Researcher: The target is the iron-sulfur cluster assembly protein CyaY: MDESEFNQKVDELLTTIEDIIDEIIEEQDLDIDFETAGGILTLQFEDSSRIIINRQTPLRQIWVATRSGGFHFAFHPENNQWREEKTGAELFAELSRHCSASAGNDVVLEV

The starting nanobody, numbered sequentially along its chain: QVQLVESGGGLVQAGGSLRLSCAASGSISRILLMGWYRQAPGKQREVVATSTRRGGTLYADSVKGRFTISRDNDKNTVDLQMNNLKPEDTADYYCRARILTSDRPYGFYWGQGTQVTVSS

A model of the two together, with the target as the first chain:
């Protein structure tokens, strides 16, 4: 995947995550703030924890930082999913788990 | 109750085009995420394209540049314009939506599907 394709795919991903989070906030009346600046998406929770989603363009990876650690995801075209390099965990499932823990409520980022 | 109904499937020659449409009806307060999924014979169901209420889109890598998802929030419809169709696009195509009803905060609903066959 070349740099241009990677950046477009990440832009689409971040936009979709933002839209889903905004829908969940409205649907569930949650206190989650989010901001995308300089291509970095930051989620801020009421308990002061953060989830940061940043691109690592030279590596063609997404870096996700949470209070429990940092995780790297690569795109797998065979199933159209972003998967963590060490475990194979799917990105939206992992974001759901971390967001739910921080929000103290079920936060499902499903596509 | 809530129903999703797909239309627009059929037989088309490779290189041709089809437009699928999905209409949601029933006791609907709001429709959030909508999308198209497909299942080819002997394969797992896979995402084709999704559209958030605000217009965010995701596409399967195999259809990007050829397929376009669009929705009409006033009509509760989502369409999939499929161009430059290939035999590997042959599948049953399903509409899926995340819908808020008066009874529940949300739920996912599936249509019954519409068949697309692309001949070489």
């Amino acid at each position: 995947m070349d740099e241009s394709e990677f950046n477009q795919k990440v832009d689409e991903l971040l936009t979709t995550i933002e839209d889903i989070i905004d829908e969940i906030i409205e649907e569930q009346d949650l206190d989650i703030d989010f901001e995308t600046a300089g291509g970095i998406l930051t989620l801020q929770f009421e308990d002061s924890s953060r989830i940061i989603i940043n691109r690592q363009t030279p590596l063609r990876q997404i870096w996700v930082a949470t209070r429990s650690g940092g995780f790297h995801f690569a795109f797998h075209p065979e199933n159209n999913q972003w998967r963590e390099e060490k475990t194979g965990a799917e990105l939206f499932a992992e974001l759901s788990r971390h967001c739910s823990a921080s929000a103290g409520n079920d936060v499902v980022l499903e596509v | 109750q809530v129903q999703l109904v797909e239309s627009g499937g059929g037989l088309v020659q490779a290189g041709g085009s089809l437009r699928l449409s999905c209409a949601a009806s029933g006791s609907i307060s709001r429709i959030l995420l909508m999308g198209w999924y497909r299942q080819a014979p002997g394969k797992q169901r896979e995402v084709v394209a999704t559209s958030t209420r605000r217009g965010g889109t995701l596409y399967a890598d195999s259809v990007k540049g050829r397929f376009t998802i669009s929705r009409d929030n006033d009509k509760n419809t989502v369409d999939l314009q499929m161009n430059n169709l290939k035999p590997e696009d042959t599948a049953d195509y399903y509409c899926r939506a995340r819908i808020l009803t008066s009874d529940r905060p949300y739920g996912f609903y599936w249509g019954q599907g519409t068949q697309v066959t692309v001949s070489s």

All structures and outcomes here are computed expectations, and real binding may differ.

Does R30->L/R54->H, in the nanobody's CDR1 and CDR2, give the target a stronger partner?

Modeller: No, a weaker one is predicted. The mutant gives up two positively charged arginines, but neither it nor the starting design docks convincingly, so contacts cannot explain the difference. The start remains our reference, the best design so far.

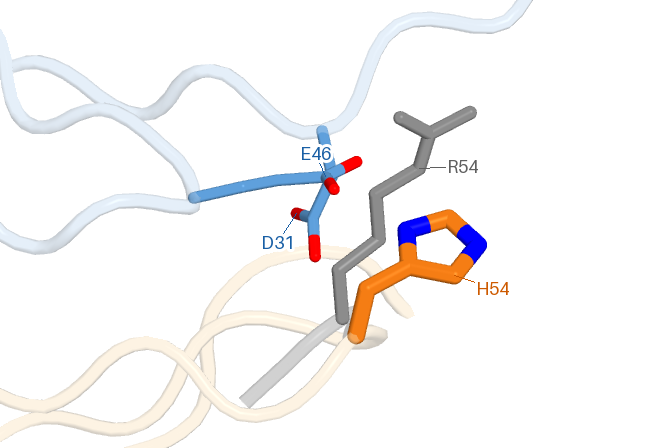
R54->H near target D31 and E46, with old side chains gray, new ones orange and target residues blue. Here and below, any dashes link polar atoms that lie close in one sampled model; the text counts only contacts that most of the models share.

Researcher: Is T52->Y in CDR2 likely to hurt the interaction?

Modeller: Yes, the prediction is that it does. A small polar side chain becomes a large aromatic one, but with no reliable placement for either design, the cause is unclear.

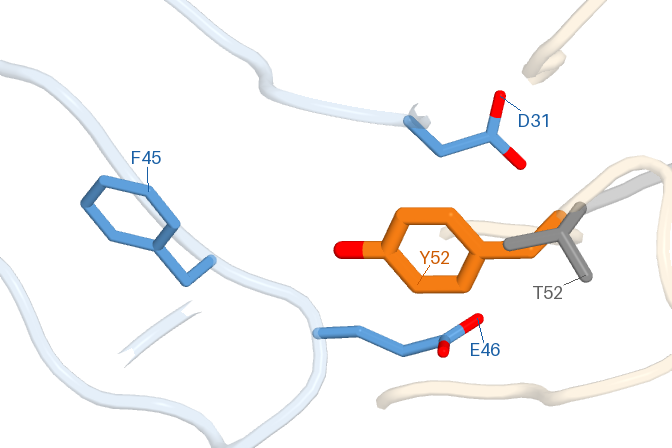
T52->Y near target D31, F45 and E46.

Researcher: Is Y106->A in CDR3 a gain-of-affinity swap?

Modeller: Yes, predicted affinity improves greatly. The nanobody now settles into a definite position, with the backbone of A106 hydrogen bonding to target E27. The bulky tyrosine may have kept this loop from approaching closely. This mutant becomes the reference.

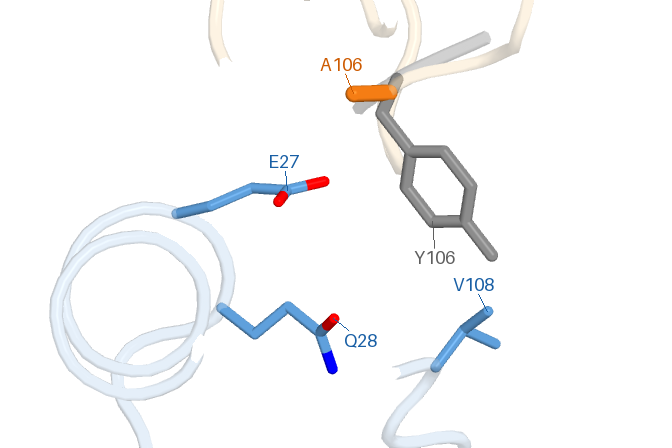
Y106->A with target E27, Q28 and V108.

Researcher: Up, down or flat: binding after L32->F in CDR1?

Modeller: Up, as modelled. The leucine rests against target E23, while phenylalanine reaches both E23 and E27. Glutamates have nonpolar carbons behind their charged tips, and the broader ring probably covers more of them. F32 carries forward.

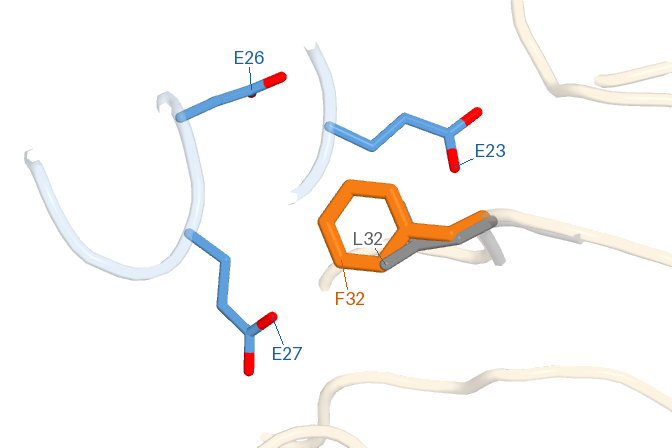
L32->F with target E23, E26 and E27.

Researcher: Would I regret ordering I31->V/F108->W, in CDR1 and CDR3?

Modeller: No, it is expected to improve binding. Position 31 has no lasting contact with either side chain. W108 lies against target E110 as phenylalanine does, and adds a hydrogen bond, which its ring NH is suited to donate. That makes it the likelier contributor, though the swaps are not tested separately.

Neighbours shift too. Binder F32 now reaches target E26, binder L33 loses target V111 but gains a backbone hydrogen bond to E23, and binder A106 trades its hydrogen bond to E27 for packing. Both swaps join the reference.

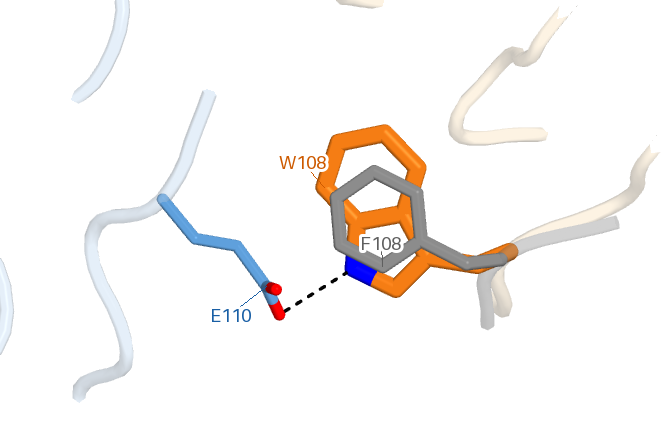
F108->W with target E110.

Researcher: Is the CDR2 mutant L58->D/Y59->W worse at binding than the reference?

Modeller: Yes, it is predicted to be far worse, with no dependable docking. Binder L58 nestles against E12, L13 and T16 on a target helix, whereas Y59 only grazes target N80. Aspartate would replace nonpolar packing with a negative charge beside E12, but the tryptophan could also be responsible.

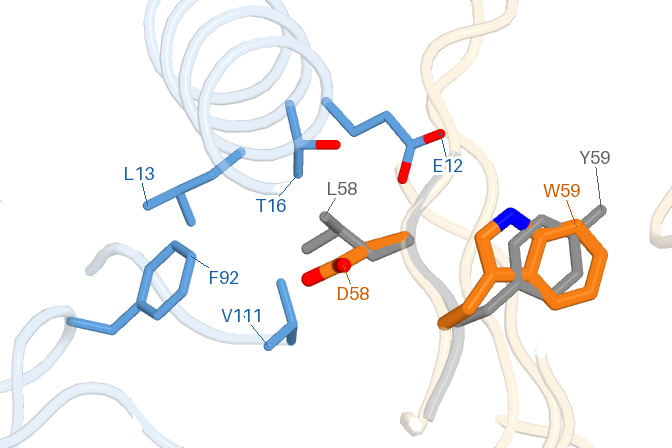
L58->D/Y59->W with target E12, L13, T16, F92 and V111.

Researcher: Does L58->F give the target a stronger partner?

Modeller: No, a much weaker one in the prediction, and the complex loses its clear arrangement. Phenylalanine is hydrophobic too, so that property is evidently not enough. Its rigid ring may not fit where leucine meets target E12, L13 and T16.

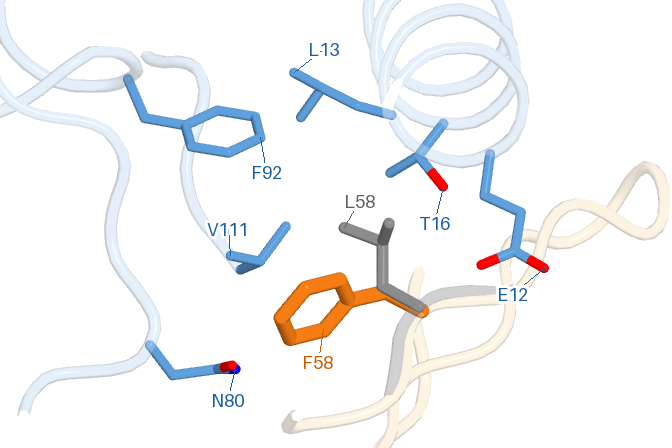
L58->F with target E12, L13, T16, N80, F92 and V111.

Researcher: Is R30->F/Y59->E, in CDR1 and CDR2, likely to hurt?

Modeller: Yes, it is expected to hurt badly, leaving the placement uncertain. Phenylalanine cannot keep the salt bridge from binder R30 to target E26, and glutamate turns a marginal contact with target N80 into extra negative charge near an acidic surface. Either could matter.

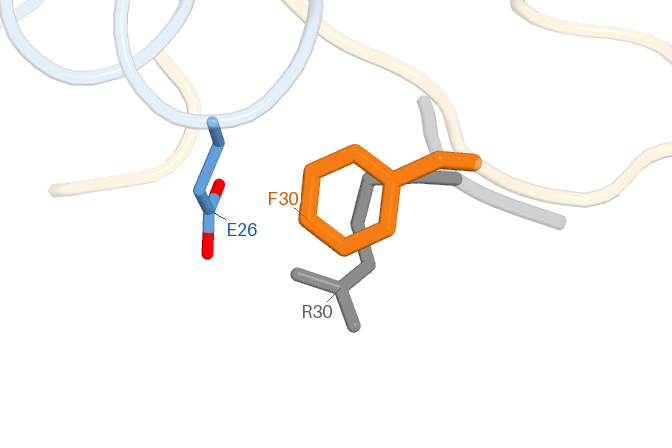
R30->F with target E26.

Researcher: Does R30->K/R96->T, in CDR1 and CDR3, gain affinity?

Modeller: No, computed affinity falls sharply and no clear binding mode remains. In the reference, R30 forms a salt bridge with target E26, and R96 with target E110. Lysine keeps the charge, while threonine is short and neutral. That points toward R96 as the greater loss, without clearing the lysine.

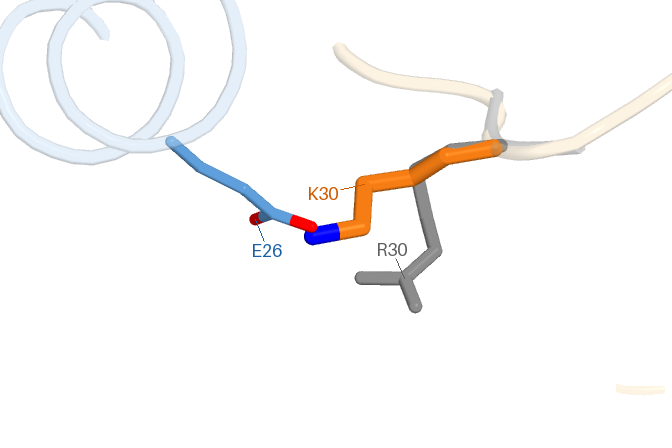
R30->K with target E26.

Researcher: Up, down or flat after L58->I?

Modeller: Down, by the prediction, although the nanobody stays docked. Isoleucine still touches target L13 and T16 but misses E12, and binder L33 loses its backbone hydrogen bond to target E23. The two side chains are the same size, so branching closer to the backbone probably spoils the fit.

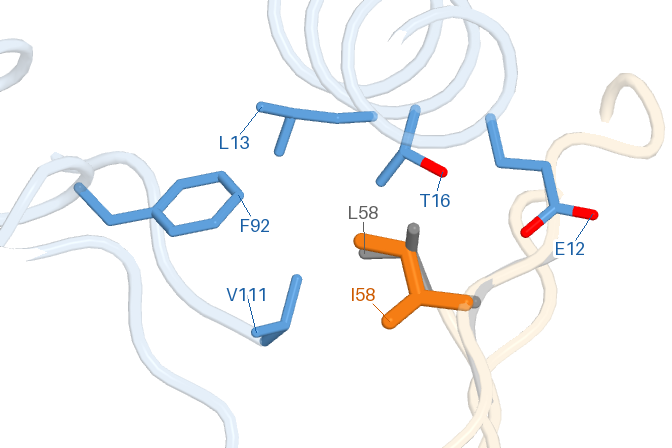
L58->I with target E12, L13, T16, F92 and V111.

Researcher: Would I regret ordering L58->H/W108->Y?

Modeller: Probably; modelled binding gets much worse, and the docking becomes unreliable. Histidine puts a polar ring where leucine packs against the target helix. Tyrosine can donate a hydrogen bond, but with different geometry from the one W108 makes to target E110. Their effects cannot be separated.

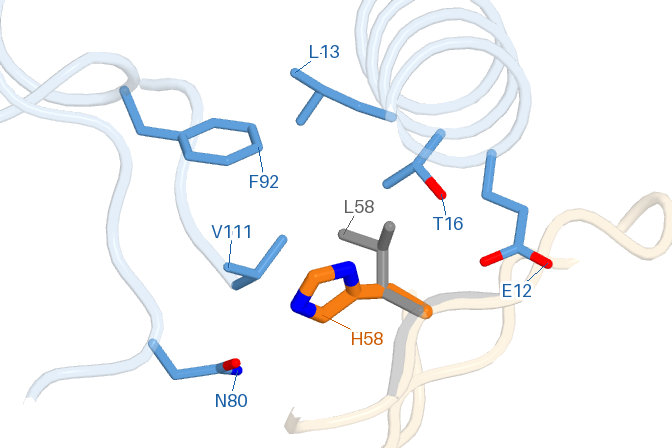
L58->H with target E12, L13, T16, N80, F92 and V111.

Researcher: Is R54->H/R98->N, in CDR2 and CDR3, worse than the reference?

Modeller: Yes, far worse in the prediction, with no settled position. Binder R54 forms salt bridges with target D19 and D22 and packs against both, while R98 pairs with target E27. The replacements are shorter and essentially neutral, so the mutant plausibly loses attraction at both sites.

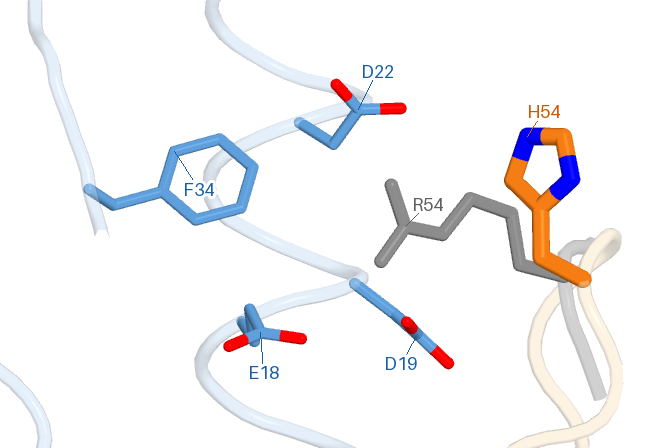
R54->H with target E18, D19, D22 and F34.

Researcher: Does L58->D by itself make a stronger partner?

Modeller: No, the predicted partner is far weaker and has no convincing fit. Aspartate therefore does the damage even without Y59->W. It probably forfeits leucine's packing on target E12, L13 and T16 while also repelling E12.

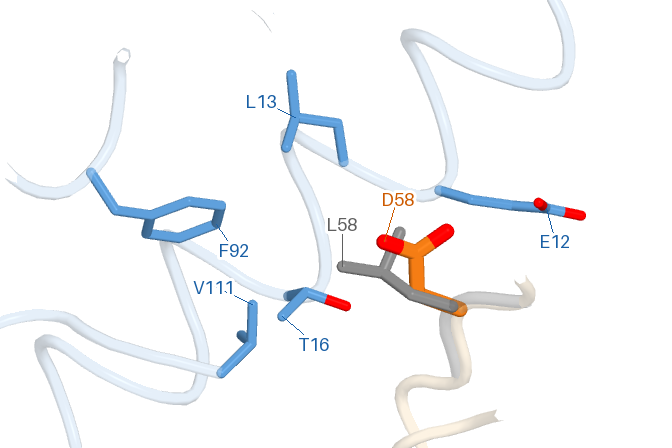
L58->D with target E12, L13, T16, F92 and V111.

Researcher: Is L33->I/A106->S, in CDR1 and CDR3, likely to hurt the interaction?

Modeller: No, it is predicted to help. I33 keeps leucine's packing against target I20 and its backbone hydrogen bond to E23. S106 stays against target E27 and adds a hydrogen bond, as suits a small hydroxyl beside a carboxylate. That is the visible gain, though isoleucine may contribute. This mutant is the new reference.

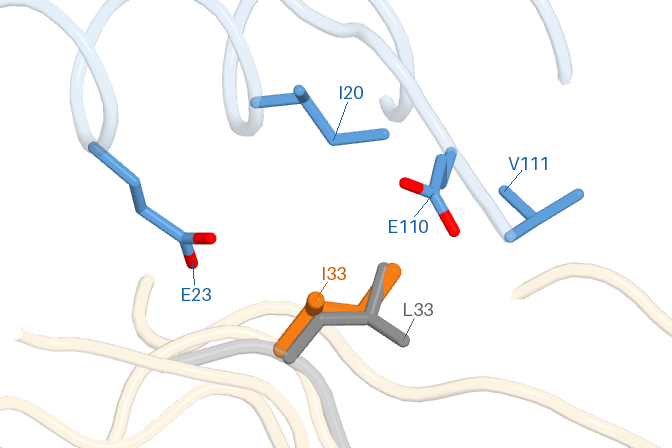
L33->I with target I20, E23, E110 and V111.

Researcher: Is R54->Y/G55->R in CDR2 a gain in affinity?

Modeller: No, expected affinity drops steeply and the placement becomes doubtful. In this reference, R54 forms salt bridges with target E18, D19 and D22, while G55 just brushes D19. Moving the arginine one position along keeps the net charge but may aim it poorly. Losing glycine could also strain the loop.

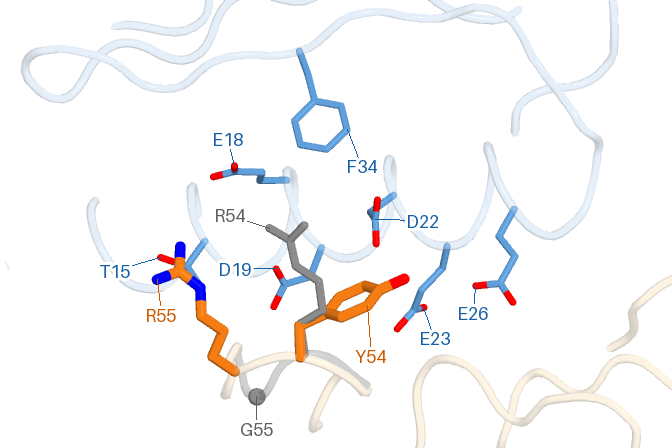
R54->Y/G55->R with target T15, E18, D19, D22, E23, E26 and F34.

Researcher: Up, down or flat after R53->E in CDR2?

Modeller: Far down, as computed, with no trustworthy docking. Binder R53 hydrogen bonds to target E23 through its backbone, which glutamate could also do, so that contact does not explain the loss. Reversing the charge beside so many acidic residues is the likely cause.

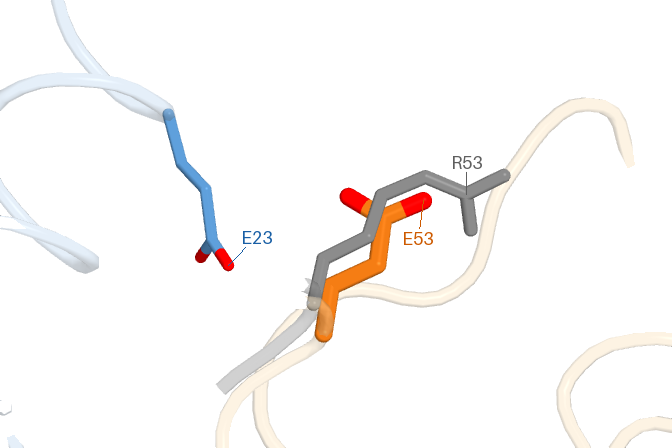
R53->E with target E23.

Researcher: Which design comes out best?

Modeller: The one carrying I31->V/L32->F/L33->I/Y106->S/F108->W. It is predicted to bind far better than the start, with a confidently modelled interface: QVQLVESGGGLVQAGGSLRLSCAASGSISRVFIMGWYRQAPGKQREVVATSTRRGGTLYADSVKGRFTISRDNDKNTVDLQMNNLKPEDTADYYCRARILTSDRPSGWYWGQGTQVTVSS

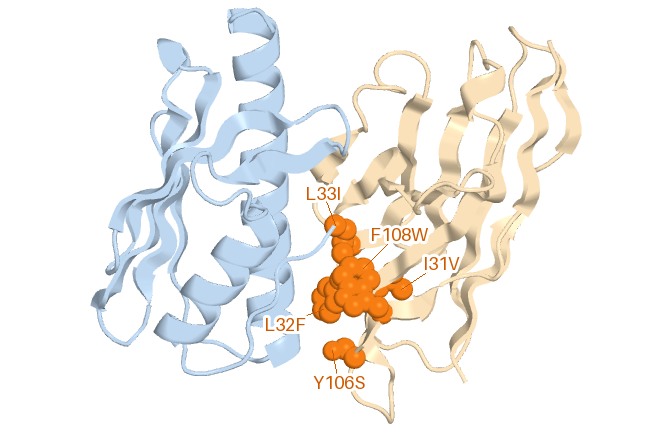
The final complex, target pale blue and nanobody pale orange, with side chains that differ from the start as orange spheres.

Researcher: What does this target want from a binder?

Modeller: The predictions favor positive charge placed to meet its acidic residues: binder R54 at target E18, D19 and D22, R30 at E26, R98 at E27 and R96 at E110, with R53 nearby. Of these, only R53 is swapped alone.

They also favor well-fitted packing, with leucine at binder 58 against target E12, L13 and T16, phenylalanine at 32 across E23, E26 and E27, and an aliphatic residue at 33 on I20. Hydrogen bond donors suit the rest: a small serine at 106 for target E27, tryptophan at 108 for E110, and T52 and the G56 backbone for D19. The framework contributes too, with binder Y37 on target V111, D61 pairing with K9, and K64 with E12.

They disfavor tyrosine at binder 106, acidic residues at 53 or 58, a ring or different branching at 58, and swaps that strip the interface of its arginines.